# Mutating a nanobody against a DUF2294 family protein

The target was a DUF2294 family protein from a Solirubrobacterales bacterium.

Target sequence: MSVQSGGTAGEAAAAEPREDVARSELQELAAAMVRFYKDAFGRGPTRARAYYVGSDTVIVLLEHSLTVAESNLAVLGEHQRLRDARVFFHYAVEGEMRSLVERVLGRRTVAFVSGIDTRQDLAAEIFTLAPEPDRGGRPR

Starting nanobody, numbered sequentially along the chain: QVQLVESGGGLVQAGGSLRLSCAASGSSIKDYNMGWYRQAPGKQRELVAAILRNNPTGYADSVKGRFTLSRDNAKNTVYLQMNSLKPEDTAVYYCNVWDGGLYWGQGTQVTVSS

Here is the predicted structure of the unmutated complex.
Amino acid sequence: MSVQSGGTAGEAAAAEPREDVARSELQELAAAMVRFYKDAFGRGPTRARAYYVGSDTVIVLLEHSLTVAESNLAVLGEHQRLRDARVFFHYAVEGEMRSLVERVLGRRTVAFVSGIDTRQDLAAEIFTLAPEPDRGGRPR
Amino acid sequence: QVQLVESGGGLVQAGGSLRLSCAASGSSIKDYNMGWYRQAPGKQRELVAAILRNNPTGYADSVKGRFTLSRDNAKNTVYLQMNSLKPEDTAVYYCNVWDGGLYWGQGTQVTVSS
Repeated sequence: MSVQSGGTAGEAAAAEPREDVARSELQELAAAMVRFYKDAFGRGPTRARAYYVGSDTVIVLLEHSLTVAESNLAVLGEHQRLRDARVFFHYAVEGEMRSLVERVLGRRTVAFVSGIDTRQDLAAEIFTLAPEPDRGGRPR
Repeated sequence: QVQLVESGGGLVQAGGSLRLSCAASGSSIKDYNMGWYRQAPGKQRELVAAILRNNPTGYADSVKGRFTLSRDNAKNTVYLQMNSLKPEDTAVYYCNVWDGGLYWGQGTQVTVSS
């Protein structure tokens, strides 16, 4: 579910309150994930971006999260070792990440997928979300 | 550069327990993410447990609930408590900085008899 983006200039007074809430939530989620990564790994990503995909999925992309030691391993070509270690720990802290997402978005998580591209230093944390049949109940 | 020495291995019957130690020198372990790895004969070395600098721990599915990591910063040592040991846990165990220590120590042999 794309953010409802069809707001018109003529409707500015009531335009896009859902889009503003979604953008605010995504910004908060990205910031929270940066702090979580810094606490967990000793270095936070330099940038994080979060997106809703459809009505039931959120993706957080985290750039440049490798430590100096990890980057040295990548330069030496040890990408599989590095990927294995990072993914191992991402799933080990899955519960903490799910809790963070659930607190910020106010929705339950269902599935979790995590990975990292060690050549580009880009991690992805992907969550599917339970249906939200009573959307009007979320504060605006 | 941190130097790491493993100890505490031995021969134990299935169902028994061992505590492995990873003693560090040259740097404080509080600044590192640490991992325990194992290598059984004919197998690749695998990460089985890790502890981050701020104390979160992670475990491979094969050892969850049986192995527990802890860190003693005053002794500059990481411990791996291994309970309910199985013959499948037989391996040489190594500790290292989880995020890319290039050098491996001699490890410590754990042998679990059935």

All structures and outcomes described here were computed, and none was measured in an experiment.

## Design 1: R53S + D99S

Serine replaced two charged nanobody residues, R53 in CDR2 and D99 in CDR3. Their contacts were unknown because the starting nanobody could not be placed reliably on the target. The pair was predicted to weaken binding, so the starting sequence remained the current lead. The mutant's placement was also uncertain, leaving it unclear whether either lost charge mattered.

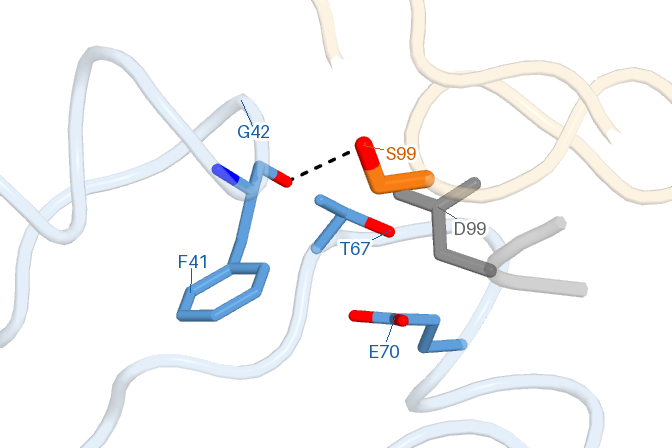
Nanobody mutation D99S, with the old side chain in gray, the new one in orange and target F41, G42, T67 and E70 in blue, shown with the old binder laid onto the new pose. Throughout, dashed lines are the polar contacts of just the one model drawn; the text counts only contacts that most of the models share.

## Design 2: G58R

G58 in CDR2, which had no established target partner, became a long, positively charged arginine. This design was a poorer predicted binder than the current lead. No dependable contacts emerged, although glycine allows backbone shapes and tight spaces that arginine may not have suited.

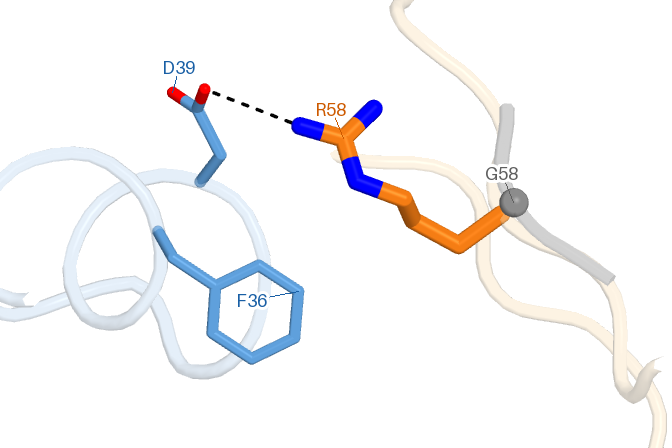
G58R near target F36 and D39, with the old binder overlaid on the new pose.

## Design 3: G58L

The same glycine, its surroundings still unknown, was changed to hydrophobic leucine. The mutation was predicted to impair binding. The complex remained uncertain, but losses with both a charged and a nonpolar replacement suggested that position 58 tolerated bulk poorly.

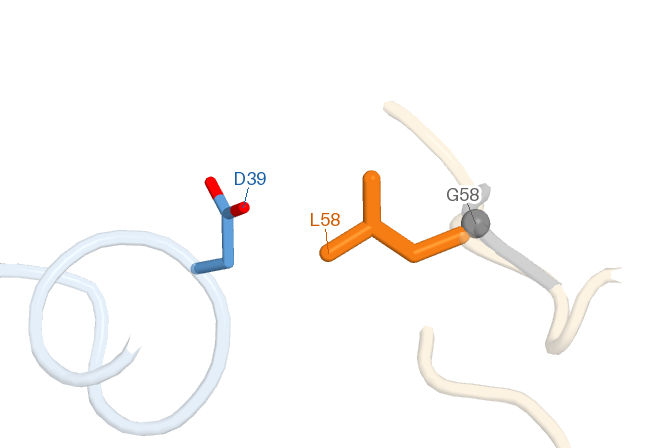
G58L and target D39, with the old binder superimposed on the new pose.

## Design 4: L52V

Valine shortened L52, a CDR2 residue whose contacts were unresolved in the current lead. Predicted binding weakened, and the mutant had no trustworthy orientation on the target. Since valine is also hydrophobic, leucine's reach or shape may have mattered.

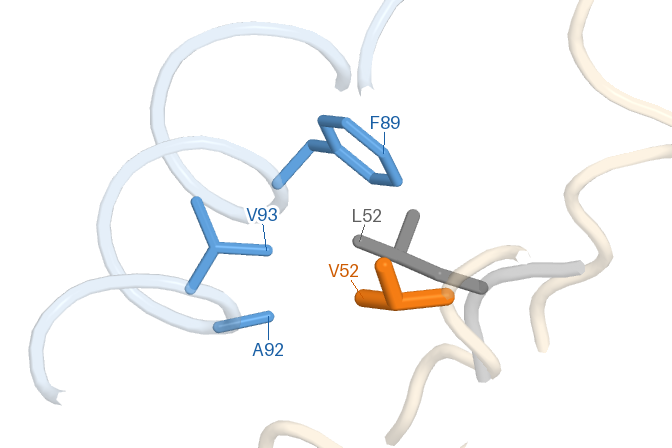
L52V beside target F89, A92 and V93, with the old binder laid onto the new pose.

## Design 5: D99Y + G101N

In CDR3, D99 became aromatic tyrosine and G101 became polar asparagine. Neither original residue had assignable contacts. The result was a poorer predicted binder than the current lead. Both mutations added bulk to a short loop, but without a reliable complex no particular clash could be blamed.

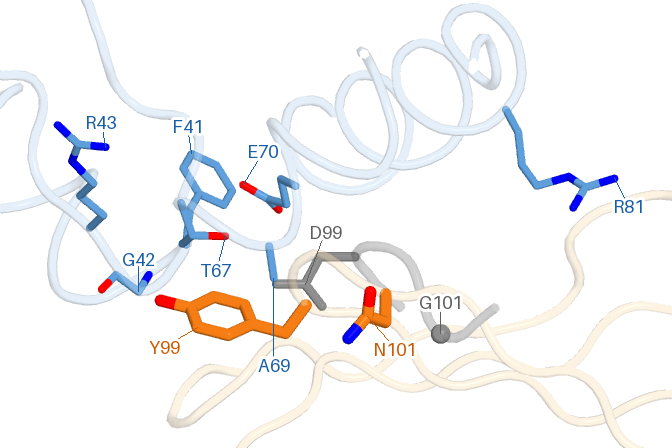
D99Y + G101N with target residues including F41, R43, T67, E70 and R81.

## Design 6: D99L

Nanobody D99, with no known partner, was mutated on its own to leucine. This was predicted to impair binding, and the binding geometry stayed unresolved. Leucine branches like aspartate but has no side-chain charge or hydrogen-bonding group, so the loss hinted at a polar role for D99.

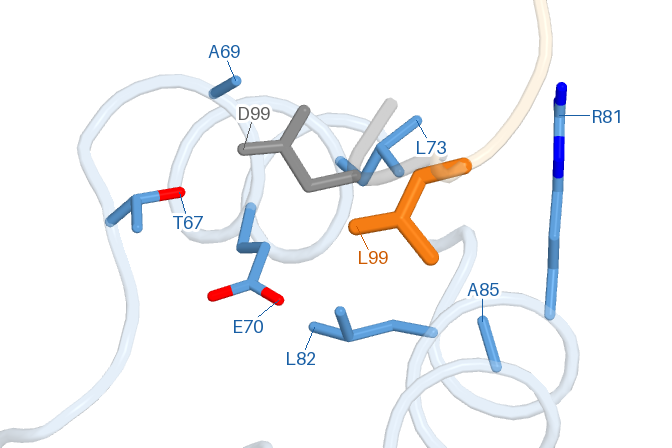
D99L among target residues including T67, E70, L73 and L82.

## Design 7: T57D + G100N

This design put an acid in place of T57 in CDR2 and an amide in place of G100 in CDR3. What either had touched was unclear. Together the mutations were predicted to weaken binding relative to the current lead. The modelled complex was too doubtful to explain why.

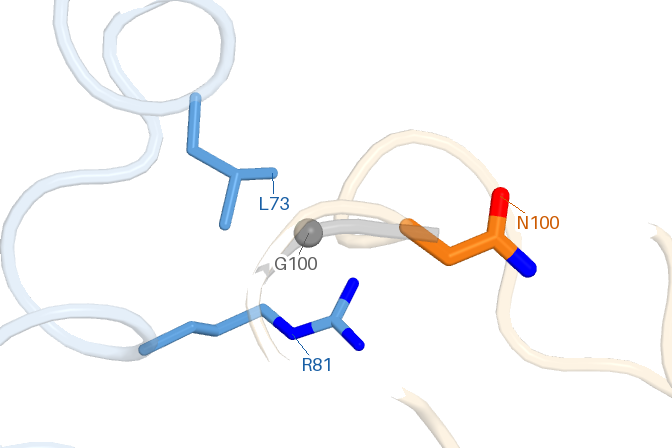
G100N with target L73 and R81.

## Design 8: L52M + D99R

Flexible methionine replaced nanobody L52, while arginine reversed the charge of D99. Neither site had defined contacts. The combination gave a poorer predicted binder, again with no secure placement. Losing the aspartate may have contributed, as with D99L, but its effect could not be separated from that of L52M.

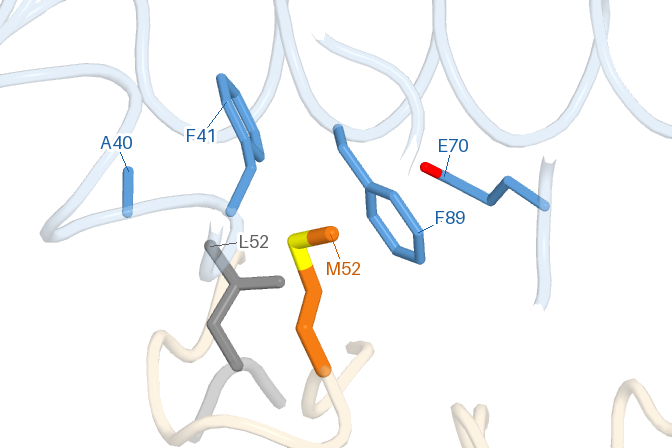
L52M near target A40, F41, E70 and F89.

## Design 9: L52N + D99E

At the same two unmapped positions, leucine became polar asparagine and aspartate became the longer glutamate. These mutations were predicted to impair binding, and no credible interface appeared. Keeping a negative charge at position 99 was not enough, at least when position 52 also lost its hydrophobic character.

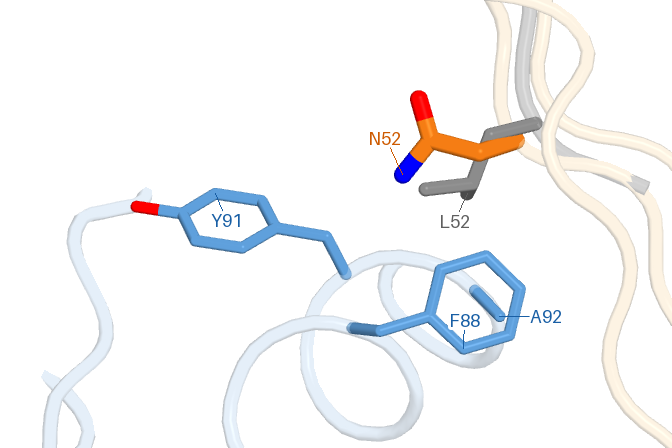
L52N beside target F88, Y91 and A92, with the old binder overlaid on the new pose.

## Design 10: L52P

Proline took the place of nanobody L52, whose partners were still undetermined. Compared with the current lead, this was a poorer predicted binder. Its contacts could not be trusted either. Like valine, proline lacks leucine's reach, and its ring may also have strained the CDR2 backbone.

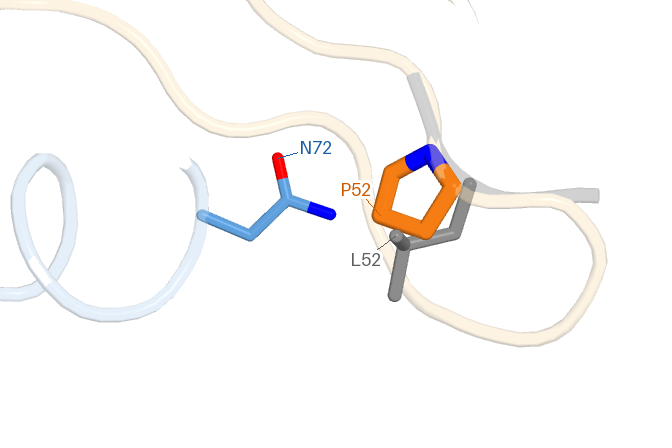
L52P and target N72, with the old binder superimposed on the new pose.

## Design 11: N33D

N33 in CDR1, with no identifiable target contact, was changed to aspartate. The swap was predicted to weaken binding and left the nanobody's position in doubt. Because the two side chains are nearly the same size, the added charge or lost hydrogen-bond donor was a likelier cause than crowding.

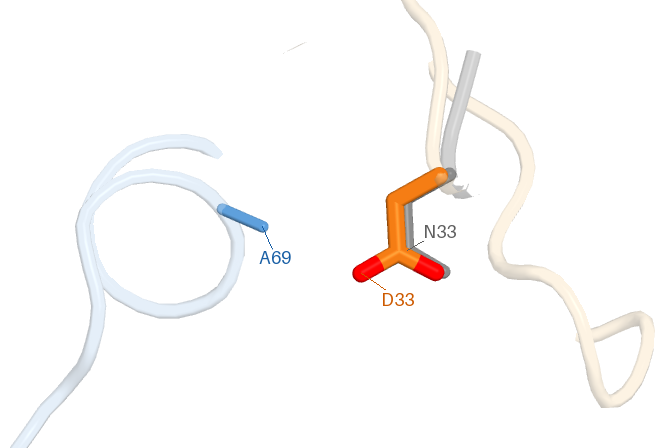
N33D and target A69, with the old binder laid onto the new pose.

## Design 12: N54D

The same amide-to-acid exchange was made at N54 in CDR2, another residue without established contacts. It produced a poorer predicted binder than the current lead. A negative charge may have been unwelcome here, though the structure was too uncertain to show it.

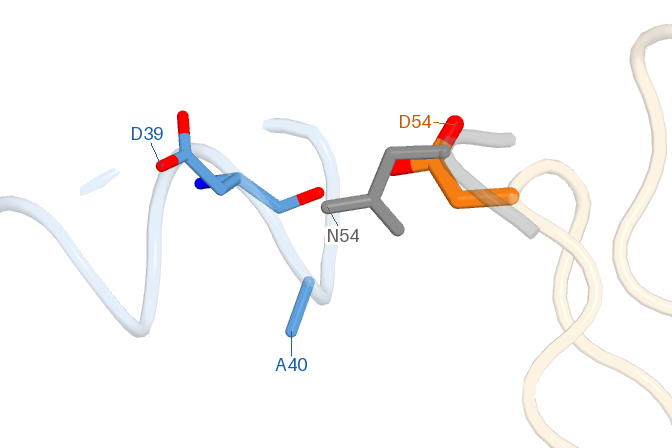
N54D next to target D39 and A40.

## Design 13: N33T + G101E

Nanobody N33 became threonine, which is small, branched and polar, and G101 became acidic glutamate. Their earlier partners were unknown. The pair was predicted to impair binding. With no settled arrangement of the two proteins, the loss could not be traced to either mutation.

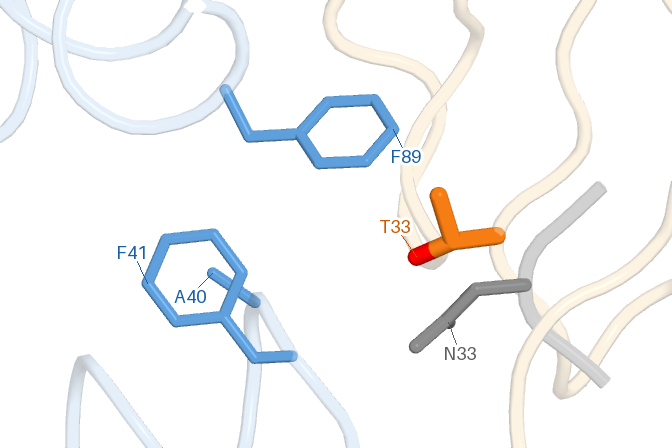
N33T with target A40, F41 and F89.

## Design 14: A50S + G101V

Serine added a hydroxyl to A50 in CDR2, and valine added a branched side chain at G101 in CDR3. Neither residue had been reliably located against the target. Predicted binding was weaker than for the current lead. Extra polarity or a stiffer loop could have been responsible, but no dependable contacts distinguished these ideas.

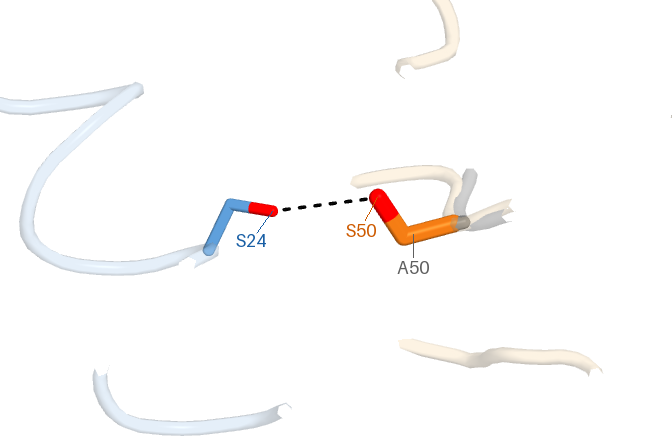
A50S and target S24, with the old binder overlaid on the new pose.

## Design 15: R53T + D99R

These mutations removed a positive charge from CDR2 and put one in place of the CDR3 aspartate, both at sites with unresolved contacts. The design was a poorer predicted binder, and the starting sequence stayed the current lead. The mutant's geometry was ambiguous, but the result matched the other designs that had replaced D99.

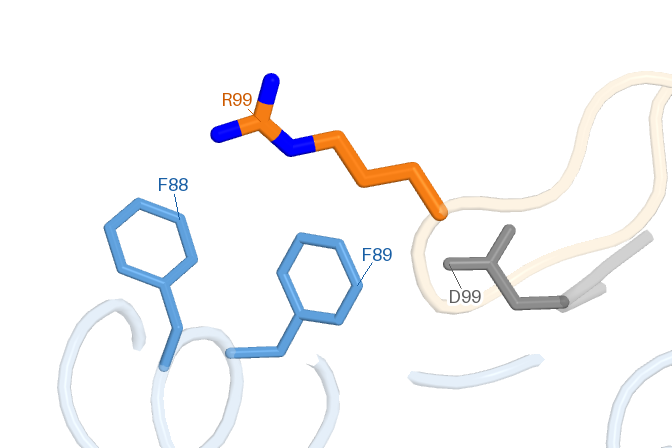
D99R near target F88 and F89, with the old binder superimposed on the new pose.

## Design 16: N33I + Y59F

Hydrophobic isoleucine replaced N33 in CDR1, and phenylalanine removed the hydroxyl of Y59 in CDR2. Neither original residue had known partners. The pair was predicted to strengthen binding greatly, and this design became the current lead.

The nanobody could now be placed with confidence. Its I33 packed against target F41 and F89, while its F59 only grazed target F88. Isoleucine plausibly suited the two aromatic rings because it could cover them without burying a polar group, unlike asparagine, aspartate or threonine. Still, neither mutation was tested alone, so the gain belonged to the pair.

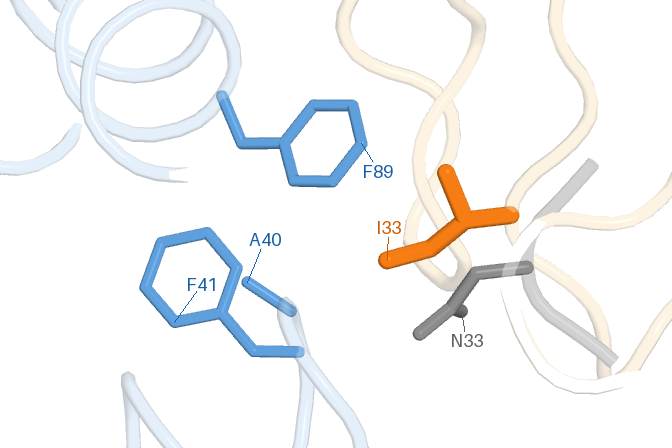
N33I with target A40, F41 and F89.

## Design 17: G100E

With N33I + Y59F carried forward, glutamate replaced G100, a CDR3 residue that made no consistent contact with the target. The mutation was predicted to improve binding and was kept in the current lead.

E100 found no lasting partner either, but contacts shifted elsewhere. Nanobody L47 gained packing against target A85, and nanobody L102 against target R81, while the hydrogen bond from nanobody D99 to target T67 disappeared. The benefit was probably indirect: replacing a flexible glycine may have changed how CDR3, and with it the nanobody, sat on the target.

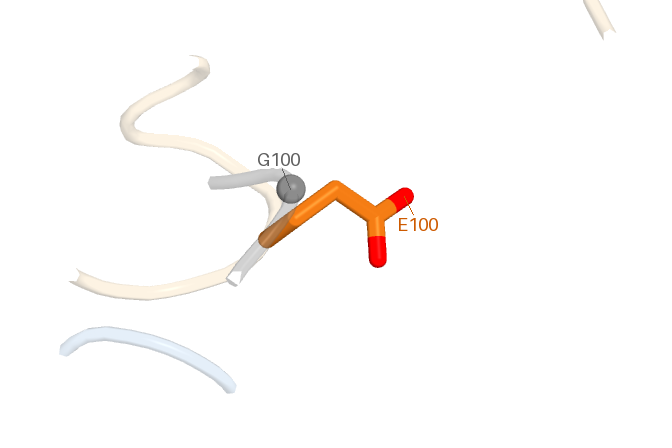
G100E, with no target residue close enough to be drawn.

## Design 18: P56L

In the current lead, P56 of CDR2 rested against target V93 and E96. Changing it to leucine gave a better predicted binder, which became the current lead.

L56 touched the same two residues, so no new partner explained the gain. The longer side chain may have fitted more closely against V93 and the nonpolar stem of E96, or removing the proline ring may have let CDR2 relax.

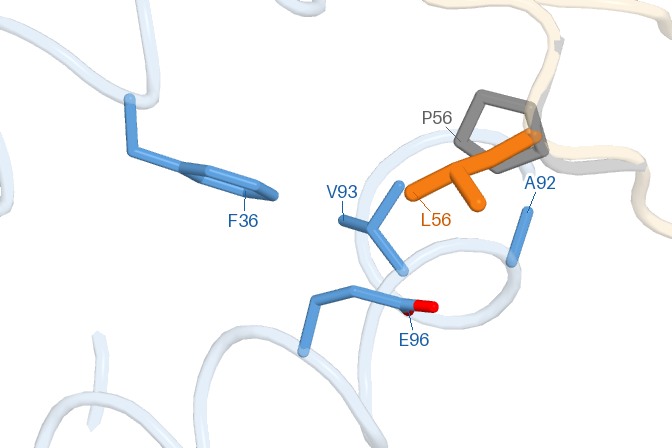
P56L among target F36, A92, V93 and E96.

## The final design: N33I + P56L + Y59F + G100E

Design 18 was the best overall. It was a far better predicted binder than the starting nanobody, and its interface was modelled with confidence.

Final sequence: QVQLVESGGGLVQAGGSLRLSCAASGSSIKDYIMGWYRQAPGKQRELVAAILRNNLTGFADSVKGRFTLSRDNAKNTVYLQMNSLKPEDTAVYYCNVWDEGLYWGQGTQVTVSS

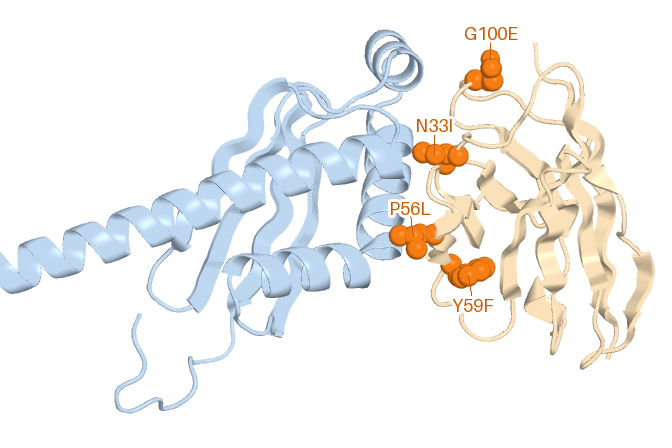
The whole final complex, with the target in pale blue, the nanobody in pale orange and the side chains that differ from the start as orange spheres.

## What this target wants from a binder

The predictions favored hydrophobic cover for a largely helical site built around target F41, F88 and F89. Nanobody I33 and L52 both lay against F41 and F89, A50 met F88 and F89, and framework residue L47 rested on F88 in the final complex. Aliphatic side chains appeared to suit these positions, and leucine was preferred to proline at position 56, beside target V93 and E96.

Around this patch, the favored design combined packing with hydrogen bonds. Nanobody W98 hydrogen-bonded to target E70 and packed against E70, L73, L82, A85 and F89, suggesting a place for a large aromatic residue, although no alternative was tried. Nanobody L102 covered target L73 and R81. In CDR2, R53 formed a backbone-to-backbone hydrogen bond with target A40 and lay along A40, F41 and G42. Its neighbor N54 touched target D39 and A40, where a neutral side chain probably avoided repulsion from D39. The predictions also favored glutamate over glycine at nanobody position 100, despite its lack of steady contact, while F59 was supported only together with I33.

Single mutations argued against aspartate at nanobody positions 33 and 54, valine or proline at 52, and bulky residues at 58. Every design that replaced D99 was also a poorer predicted binder, although only D99L isolated that position. These warnings came from complexes of uncertain geometry, so they were less secure than the main preference of the predictions: nonpolar side chains over the target's phenylalanines, with hydrogen bonds to target A40 and E70 alongside.